# Editing a nanobody against a *Haloactinospora alba* excisionase family protein

The target is an excisionase family DNA binding protein from *Haloactinospora alba*.

Target sequence: MSIPHSWPAPLLRPGDVAEVFGVTTSTVNVWVREGRLSPVVVTPGGHRRFLPDDVHTLLAAIHHQDGGGQA

Starting nanobody, numbered sequentially along the chain: QVQLQESGGGLVQPGGSLRLSCAASGSIFSRSAMGWYRQPPGKQREWVATIIRTGYAFYADSVKGRFAISRDNAKNTVYLQMNDLKPEDTAVYYCNANRLGRHSWGQGTQVTVSS

All structures and binding outcomes here are predictions, with no experimental measurements behind them.

## T54V, N98Y and G101W

With T54V, N98Y and G101W, the binder's predicted affinity falls sharply. In the starting binder, Thr54 in CDR2 grazes target Arg13 and Asp16. In CDR3, Asn98 grazes target Phe21 and Gly22, and Gly101 forms a backbone-to-backbone hydrogen bond with Gly22. The variant cannot be placed reliably on the target. Tryptophan may disturb a loop shape that glycine permits, but the edits cannot be separated. The starting design remains the incumbent.

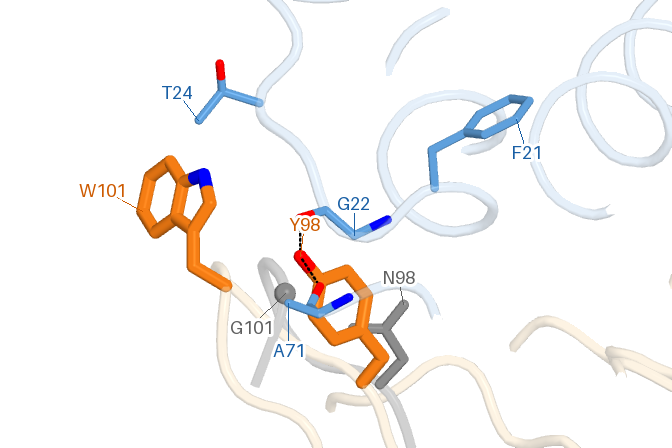
N98Y and G101W near target Phe21, Gly22 and Thr24, with old side chains in gray, new ones in orange and target residues in blue. Throughout, dashed lines are the polar contacts of just the one model drawn; the description keeps to bonds found in a majority of the models.

## F58Y, N98V and L100V

The F58Y, N98V and L100V variant is predicted to lose much of the incumbent's affinity. Binder Phe58 in CDR2 lies against target Leu12, Val20, Val55, His56 and Leu59, a mostly hydrophobic patch, while binder Asn98 and Leu100 only skim the surface around target Gly22. No dependable arrangement emerges for the variant. Burying a tyrosine hydroxyl could be costly, though either valine could also be responsible.

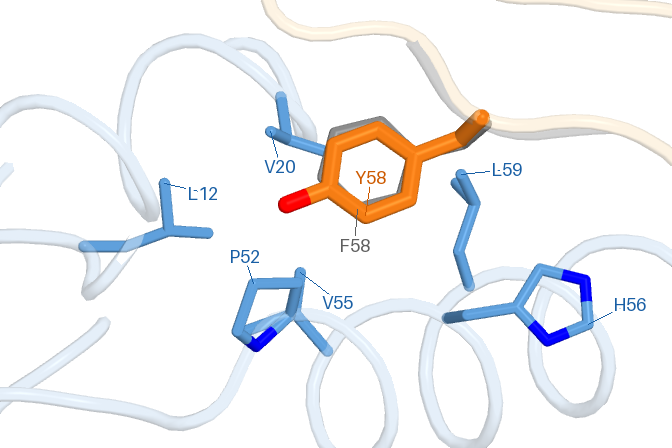
F58Y among target Leu12, Val20, Val55, His56 and Leu59.

## F58M

In the prediction, F58M leaves the binder holding the target far less tightly. The ring's contacts give way to an uncertain interface, and this edit alone is enough to cause it. Methionine is hydrophobic too, so the patch probably also depends on phenylalanine's broad, rigid shape.

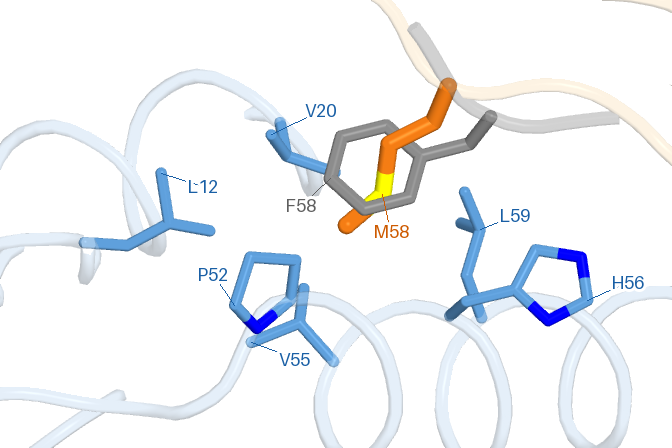
F58M facing target Leu12, Val20, Val55 and Leu59.

## S32K, A33G and R53Y

With S32K, A33G and R53Y, computed affinity stays about where it was. Binder Tyr53 keeps the backbone hydrogen bond to target Glu19 but lacks arginine's salt bridge and packing. In CDR1, Gly33 only brushes Glu19 where alanine rested against it, and Lys32 is as marginal as serine.

Elsewhere, binder Asn98 gains a hydrogen bond to the backbone of target Phe21, while binder Tyr56 loses its bond to the backbone of target Pro10. Gains and losses may offset each other. The edits are not carried forward.

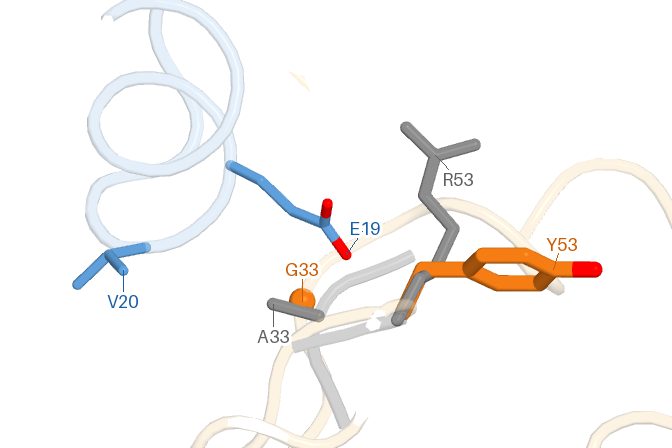
R53Y and A33G beside target Glu19 and Val20.

## S32N, I52R and L100F

The S32N, I52R and L100F variant is expected to lose a great deal of affinity. In the incumbent, Ile52 in CDR2 sits against target Asp16, Glu19 and Val20, whereas Ser32 and Leu100 hardly engage. Arginine might seem suited to those acidic neighbors, yet the variant has no convincing placement. Compact packing at 52 may matter more than charge, although that edit is not isolated.

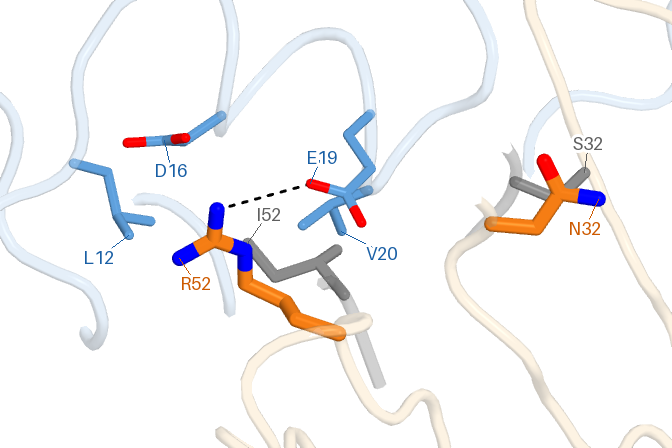
I52R and S32N near target Asp16, Glu19 and Val20.

## I52Y, Y56I and G101N

As modelled, I52Y, Y56I and G101N leave the nanobody binding much more weakly. The incumbent's Tyr56 rests on target Pro10, Leu12 and Pro52 and hydrogen-bonds to the backbone of Pro10 and Leu11. The variant's contacts are unresolved. Removing that ring, crowding binder position 52 and restricting the CDR3 backbone at 101 are all plausible costs.

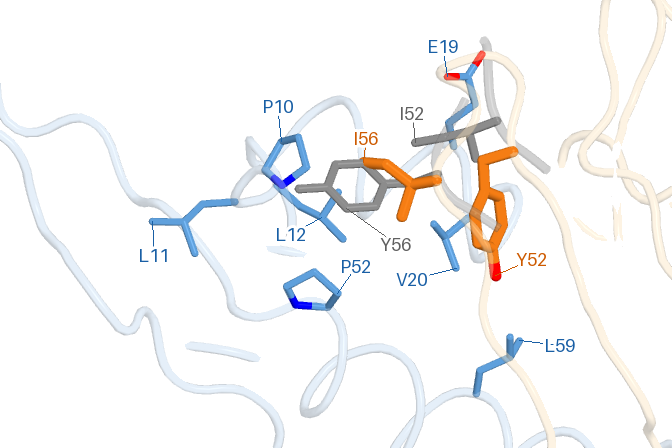
Y56I and I52Y with target Pro10, Leu12, Glu19, Val20 and Pro52.

## F58M, Y59H and L100A

With F58M, Y59H and L100A, predicted affinity drops steeply. The incumbent's Tyr59 hydrogen-bonds through its backbone to target His56. Histidine could in principle do the same, but the modelled complex is too uncertain to tell. F58M is damaging alone and could account for the result, with neither companion edit rescuing it.

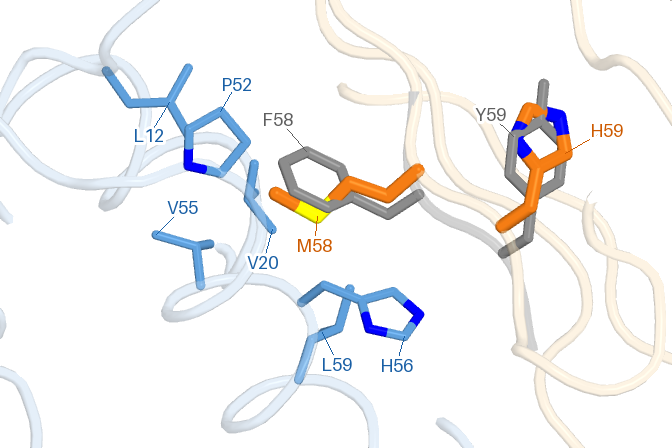
F58M and Y59H near target Val55, His56 and Leu59.

## F58L

The F58L variant is predicted to suffer a large loss of affinity. Where the incumbent's ring spans the surface from target Leu12 and Val20 to Leu59, no trustworthy contacts can be assigned to leucine. Its shorter, branched side chain probably covers the patch poorly. As with methionine, hydrophobicity alone appears insufficient.

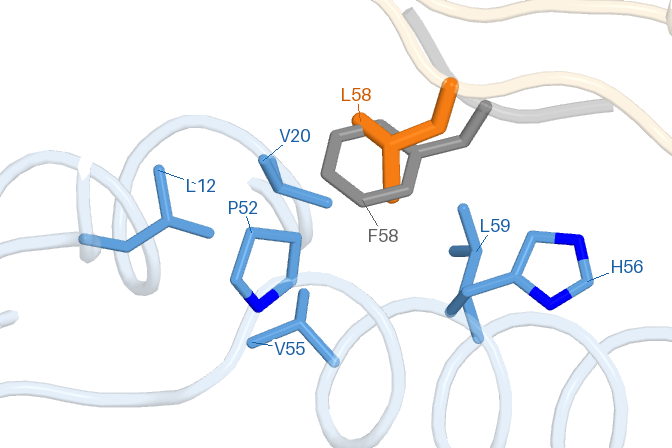
F58L amid target Leu12, Val20, Val55 and Leu59.

## F58W

F58W is expected to leave the binder attached less tightly, though the loss is smaller than with leucine or methionine. Binder Trp58 keeps phenylalanine's packing partners and adds a hydrogen bond to the backbone of target Pro52. Binder Ala33 and Thr50 now meet target Val20, and binder Asp61 hydrogen-bonds to target His56. These added contacts do not explain the decline. The incumbent keeps Phe58.

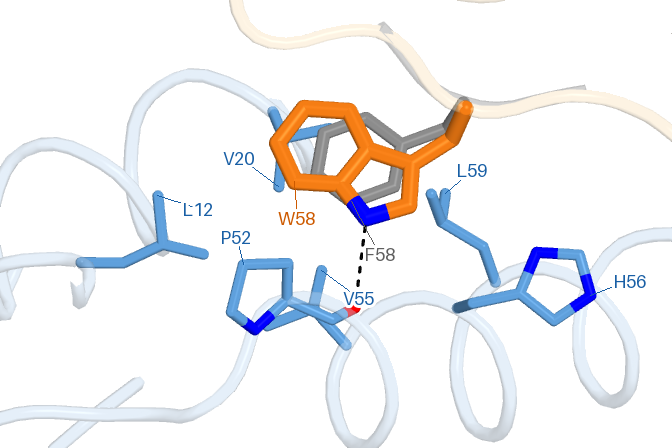
F58W with target Val20, Pro52, Val55, His56 and Leu59.

## I52K, N98V and L100Q

With I52K, N98V and L100Q, modelled affinity falls far below the incumbent's. Binder Ile52's packing against target Asp16, Glu19 and Val20 gives way to an interface that cannot be defined. A positive charge at 52 again accompanies a large loss, but the CDR3 edits near target Gly22 may share the blame.

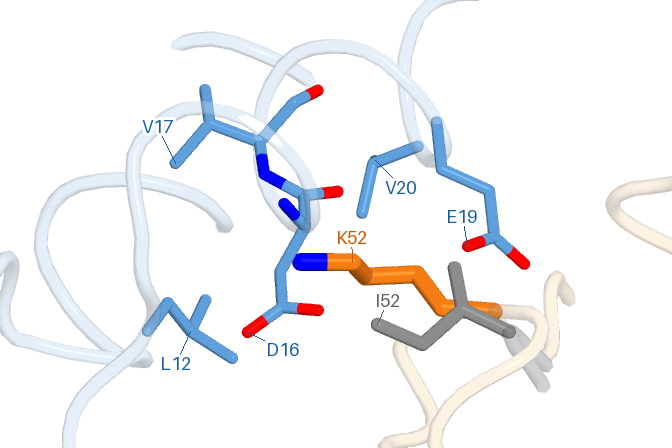
I52K laid onto the earlier design's pose, near target Asp16, Glu19 and Val20.

## Y56R

The Y56R variant is computed to lose affinity. Binder Arg56 retains contact with target Leu12 but gives up tyrosine's packing against Pro10 and Pro52, along with the hydrogen bonds to the Pro10 and Leu11 backbone. Aromatic faces pair well with proline rings, so a flexible, charged chain is probably a poor substitute here.

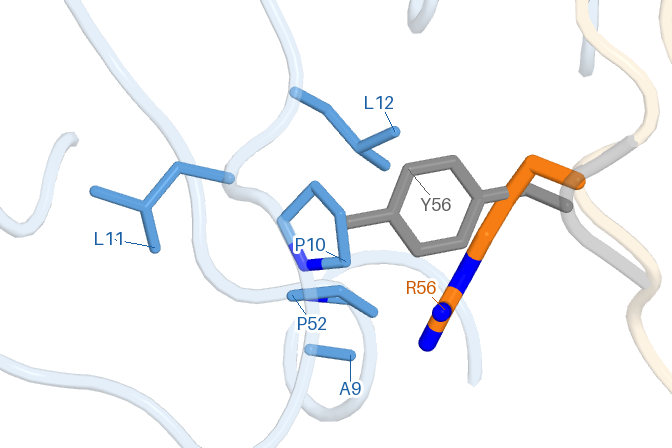
Y56R beside target Pro10, Leu11, Leu12 and Pro52.

## N98G

By prediction, N98G leaves the nanobody binding far less tightly. Binder Asn98 makes only glancing contact with target Phe21 and Gly22, yet with glycine the whole placement becomes doubtful. Such light contacts do not explain so large a loss; glycine may make CDR3 too flexible. The starting design is still the incumbent.

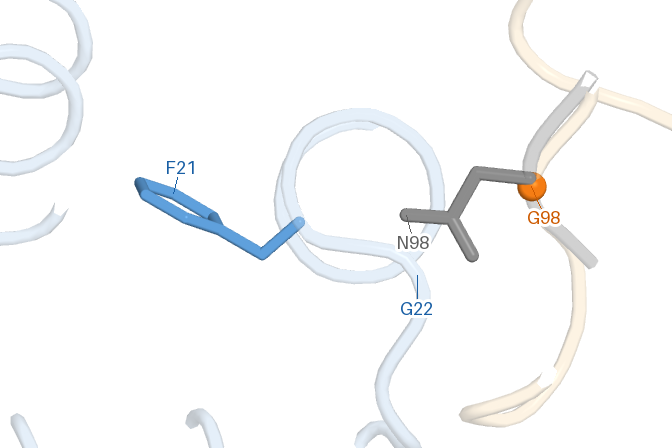
N98G next to target Phe21 and Gly22.

## F29S, A33S and T54R

With F29S, A33S and T54R, predicted affinity rises. Binder Ser33 preserves alanine's packing against target Glu19 and adds a hydrogen bond to its backbone. Where threonine scarcely reached the target, binder Arg54 lies against Asp16 and forms a salt bridge with it, despite the nearby positive charge of target Arg13.

Binder position 29 has no lasting target contact before or after, and binder Arg53 loses its packing against Glu19. The new polar interactions plausibly outweigh the costs, but no single edit can be credited. The variant becomes the incumbent.

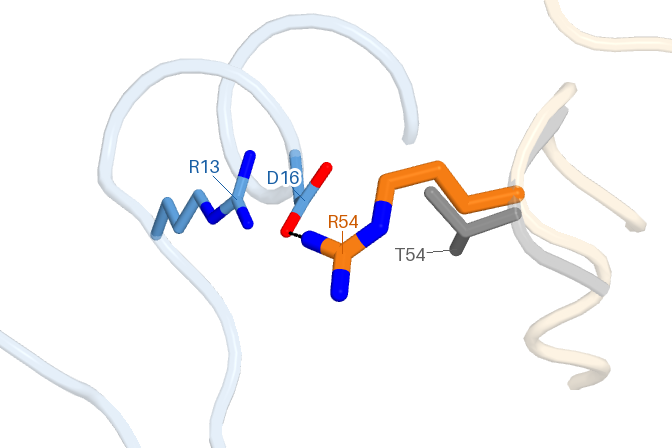
T54R with target Arg13 and Asp16.

## I52Y, F58S and L100V

The I52Y, F58S and L100V variant is expected to lose much of the new incumbent's affinity. In that incumbent, Leu100 touches target Val23 and shares a backbone hydrogen bond with Gly22, while Ile52 and Phe58 both meet target Val20. The variant finds no well-defined position. Serine is probably too small and polar to replace the ring, though the other edits may contribute.

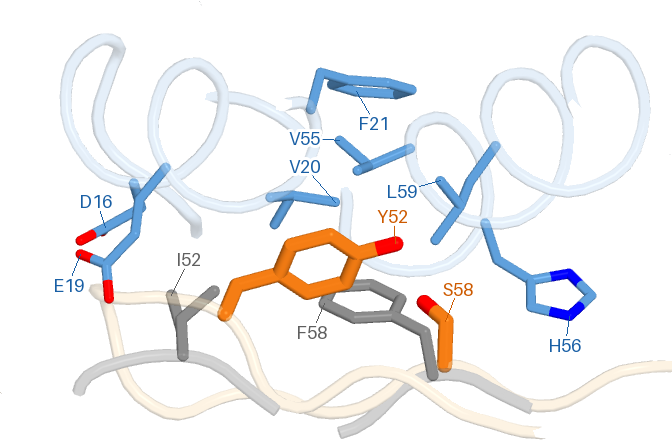
F58S and I52Y laid onto the earlier design's pose, near target Glu19, Val20, Val55 and Leu59.

## N98L

As computed, N98L leaves the nanobody binding more tightly. Binder Leu98 settles against target Phe21 and Gly22, which asparagine only grazed. A nonpolar side chain suits the phenyl ring, and the added packing apparently outweighs a lost hydrogen bond between binder Tyr37 and target His63. Valine and tyrosine at 98 appear only alongside other edits, so their own effects are unknown. N98L joins the incumbent.

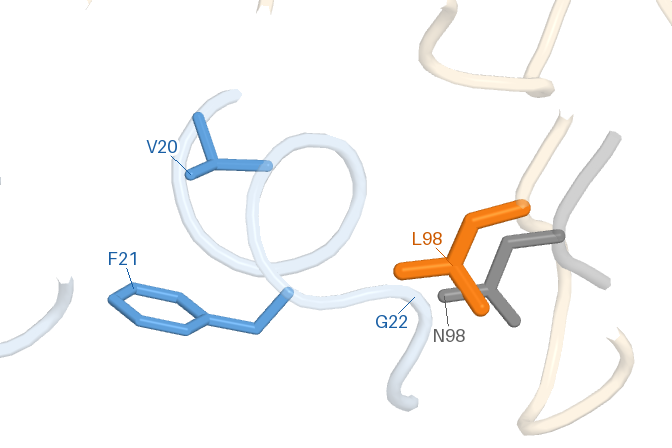
N98L beside target Val20, Phe21 and Gly22.

## R53L, G55Y and F58V

With R53L, G55Y and F58V, expected affinity falls heavily. The incumbent's Arg53 bonds to target Glu19 through its backbone, Gly55 makes no consistent contact, and Phe58 covers the hydrophobic patch. The variant's interface is too uncertain to read. Valine's small size fits the other losses at 58, but replacing glycine could also distort CDR2.

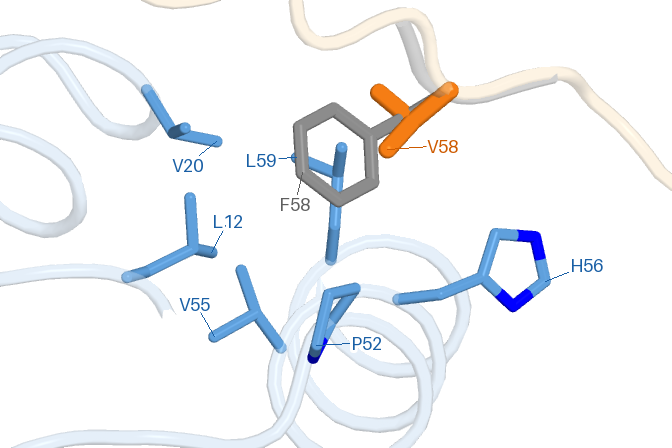
F58V laid onto the earlier design's pose, among target Leu12, Val20, Val55 and Leu59.

## Y56F

The Y56F variant is predicted to gain affinity. Binder Phe56 keeps the packing against target Pro10, Leu11, Leu12 and Pro52 while giving up tyrosine's hydrogen bond to the Leu11 backbone. Together with Y56R, this suggests that the ring is what matters. The hydroxyl's bond may not repay the cost of removing it from water. The edit is kept.

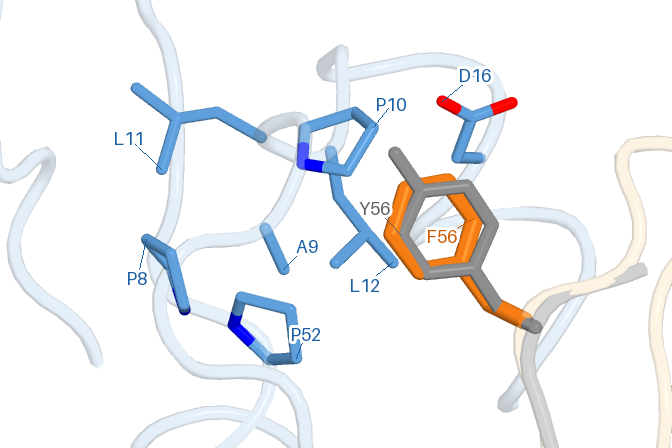
Y56F against target Pro10, Leu11, Leu12 and Pro52.

## The design with F29S, A33S, T54R, Y56F and N98L

The best design overall carries these five edits. It is predicted to bind far better than the start, and its interface is modelled with confidence.

Final sequence: QVQLQESGGGLVQPGGSLRLSCAASGSISSRSSMGWYRQPPGKQREWVATIIRRGFAFYADSVKGRFAISRDNAKNTVYLQMNDLKPEDTAVYYCNALRLGRHSWGQGTQVTVSS

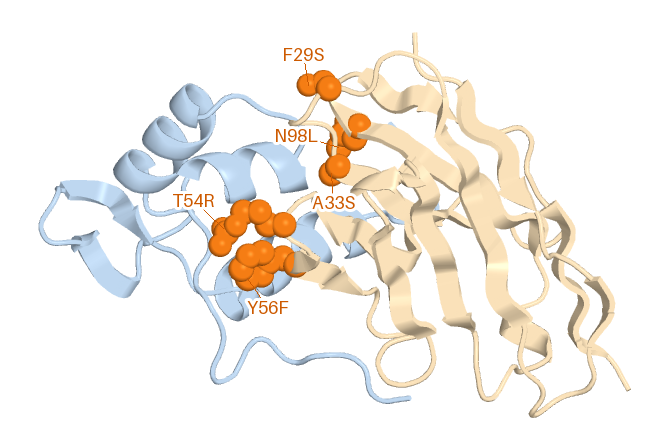
The final complex, with the target in pale blue, the binder in pale orange and side chains that differ from the start as orange spheres.

## What this target wants from a binder

The predictions favor a nonpolar core in CDR2. Binder Phe58 covers target Val20, Pro52, Val55, His56 and Leu59, and binder Phe56 covers target Pro10 through Leu12 and Pro52. Phenylalanine fares best of the residues tried at both positions. Binder Ile52 supplies compact packing beside target Val20, Leu98 in CDR3 extends the nonpolar contact to target Phe21, and framework Tyr37 and Trp47 rest against target His63.

Around this core, the favored design makes polar contacts. Binder Arg54 and Arg71 form salt bridges with target Asp16 and Glu19, respectively, and the small binder Ser33 bonds to the Glu19 backbone. The binder's own backbone bonds to target Glu19 from position 53, to His56 from 59, and to Gly22 from 100 and 101.

The predictions disfavor methionine, leucine or tryptophan at binder position 58, arginine at 56 and glycine at 98. Charged or bulky residues at 52 and replacements for Gly101 also look risky, though that evidence comes only from combined edits. At 56 and 58, a well-fitting ring appears to do more for predicted affinity than an extra hydrogen bond.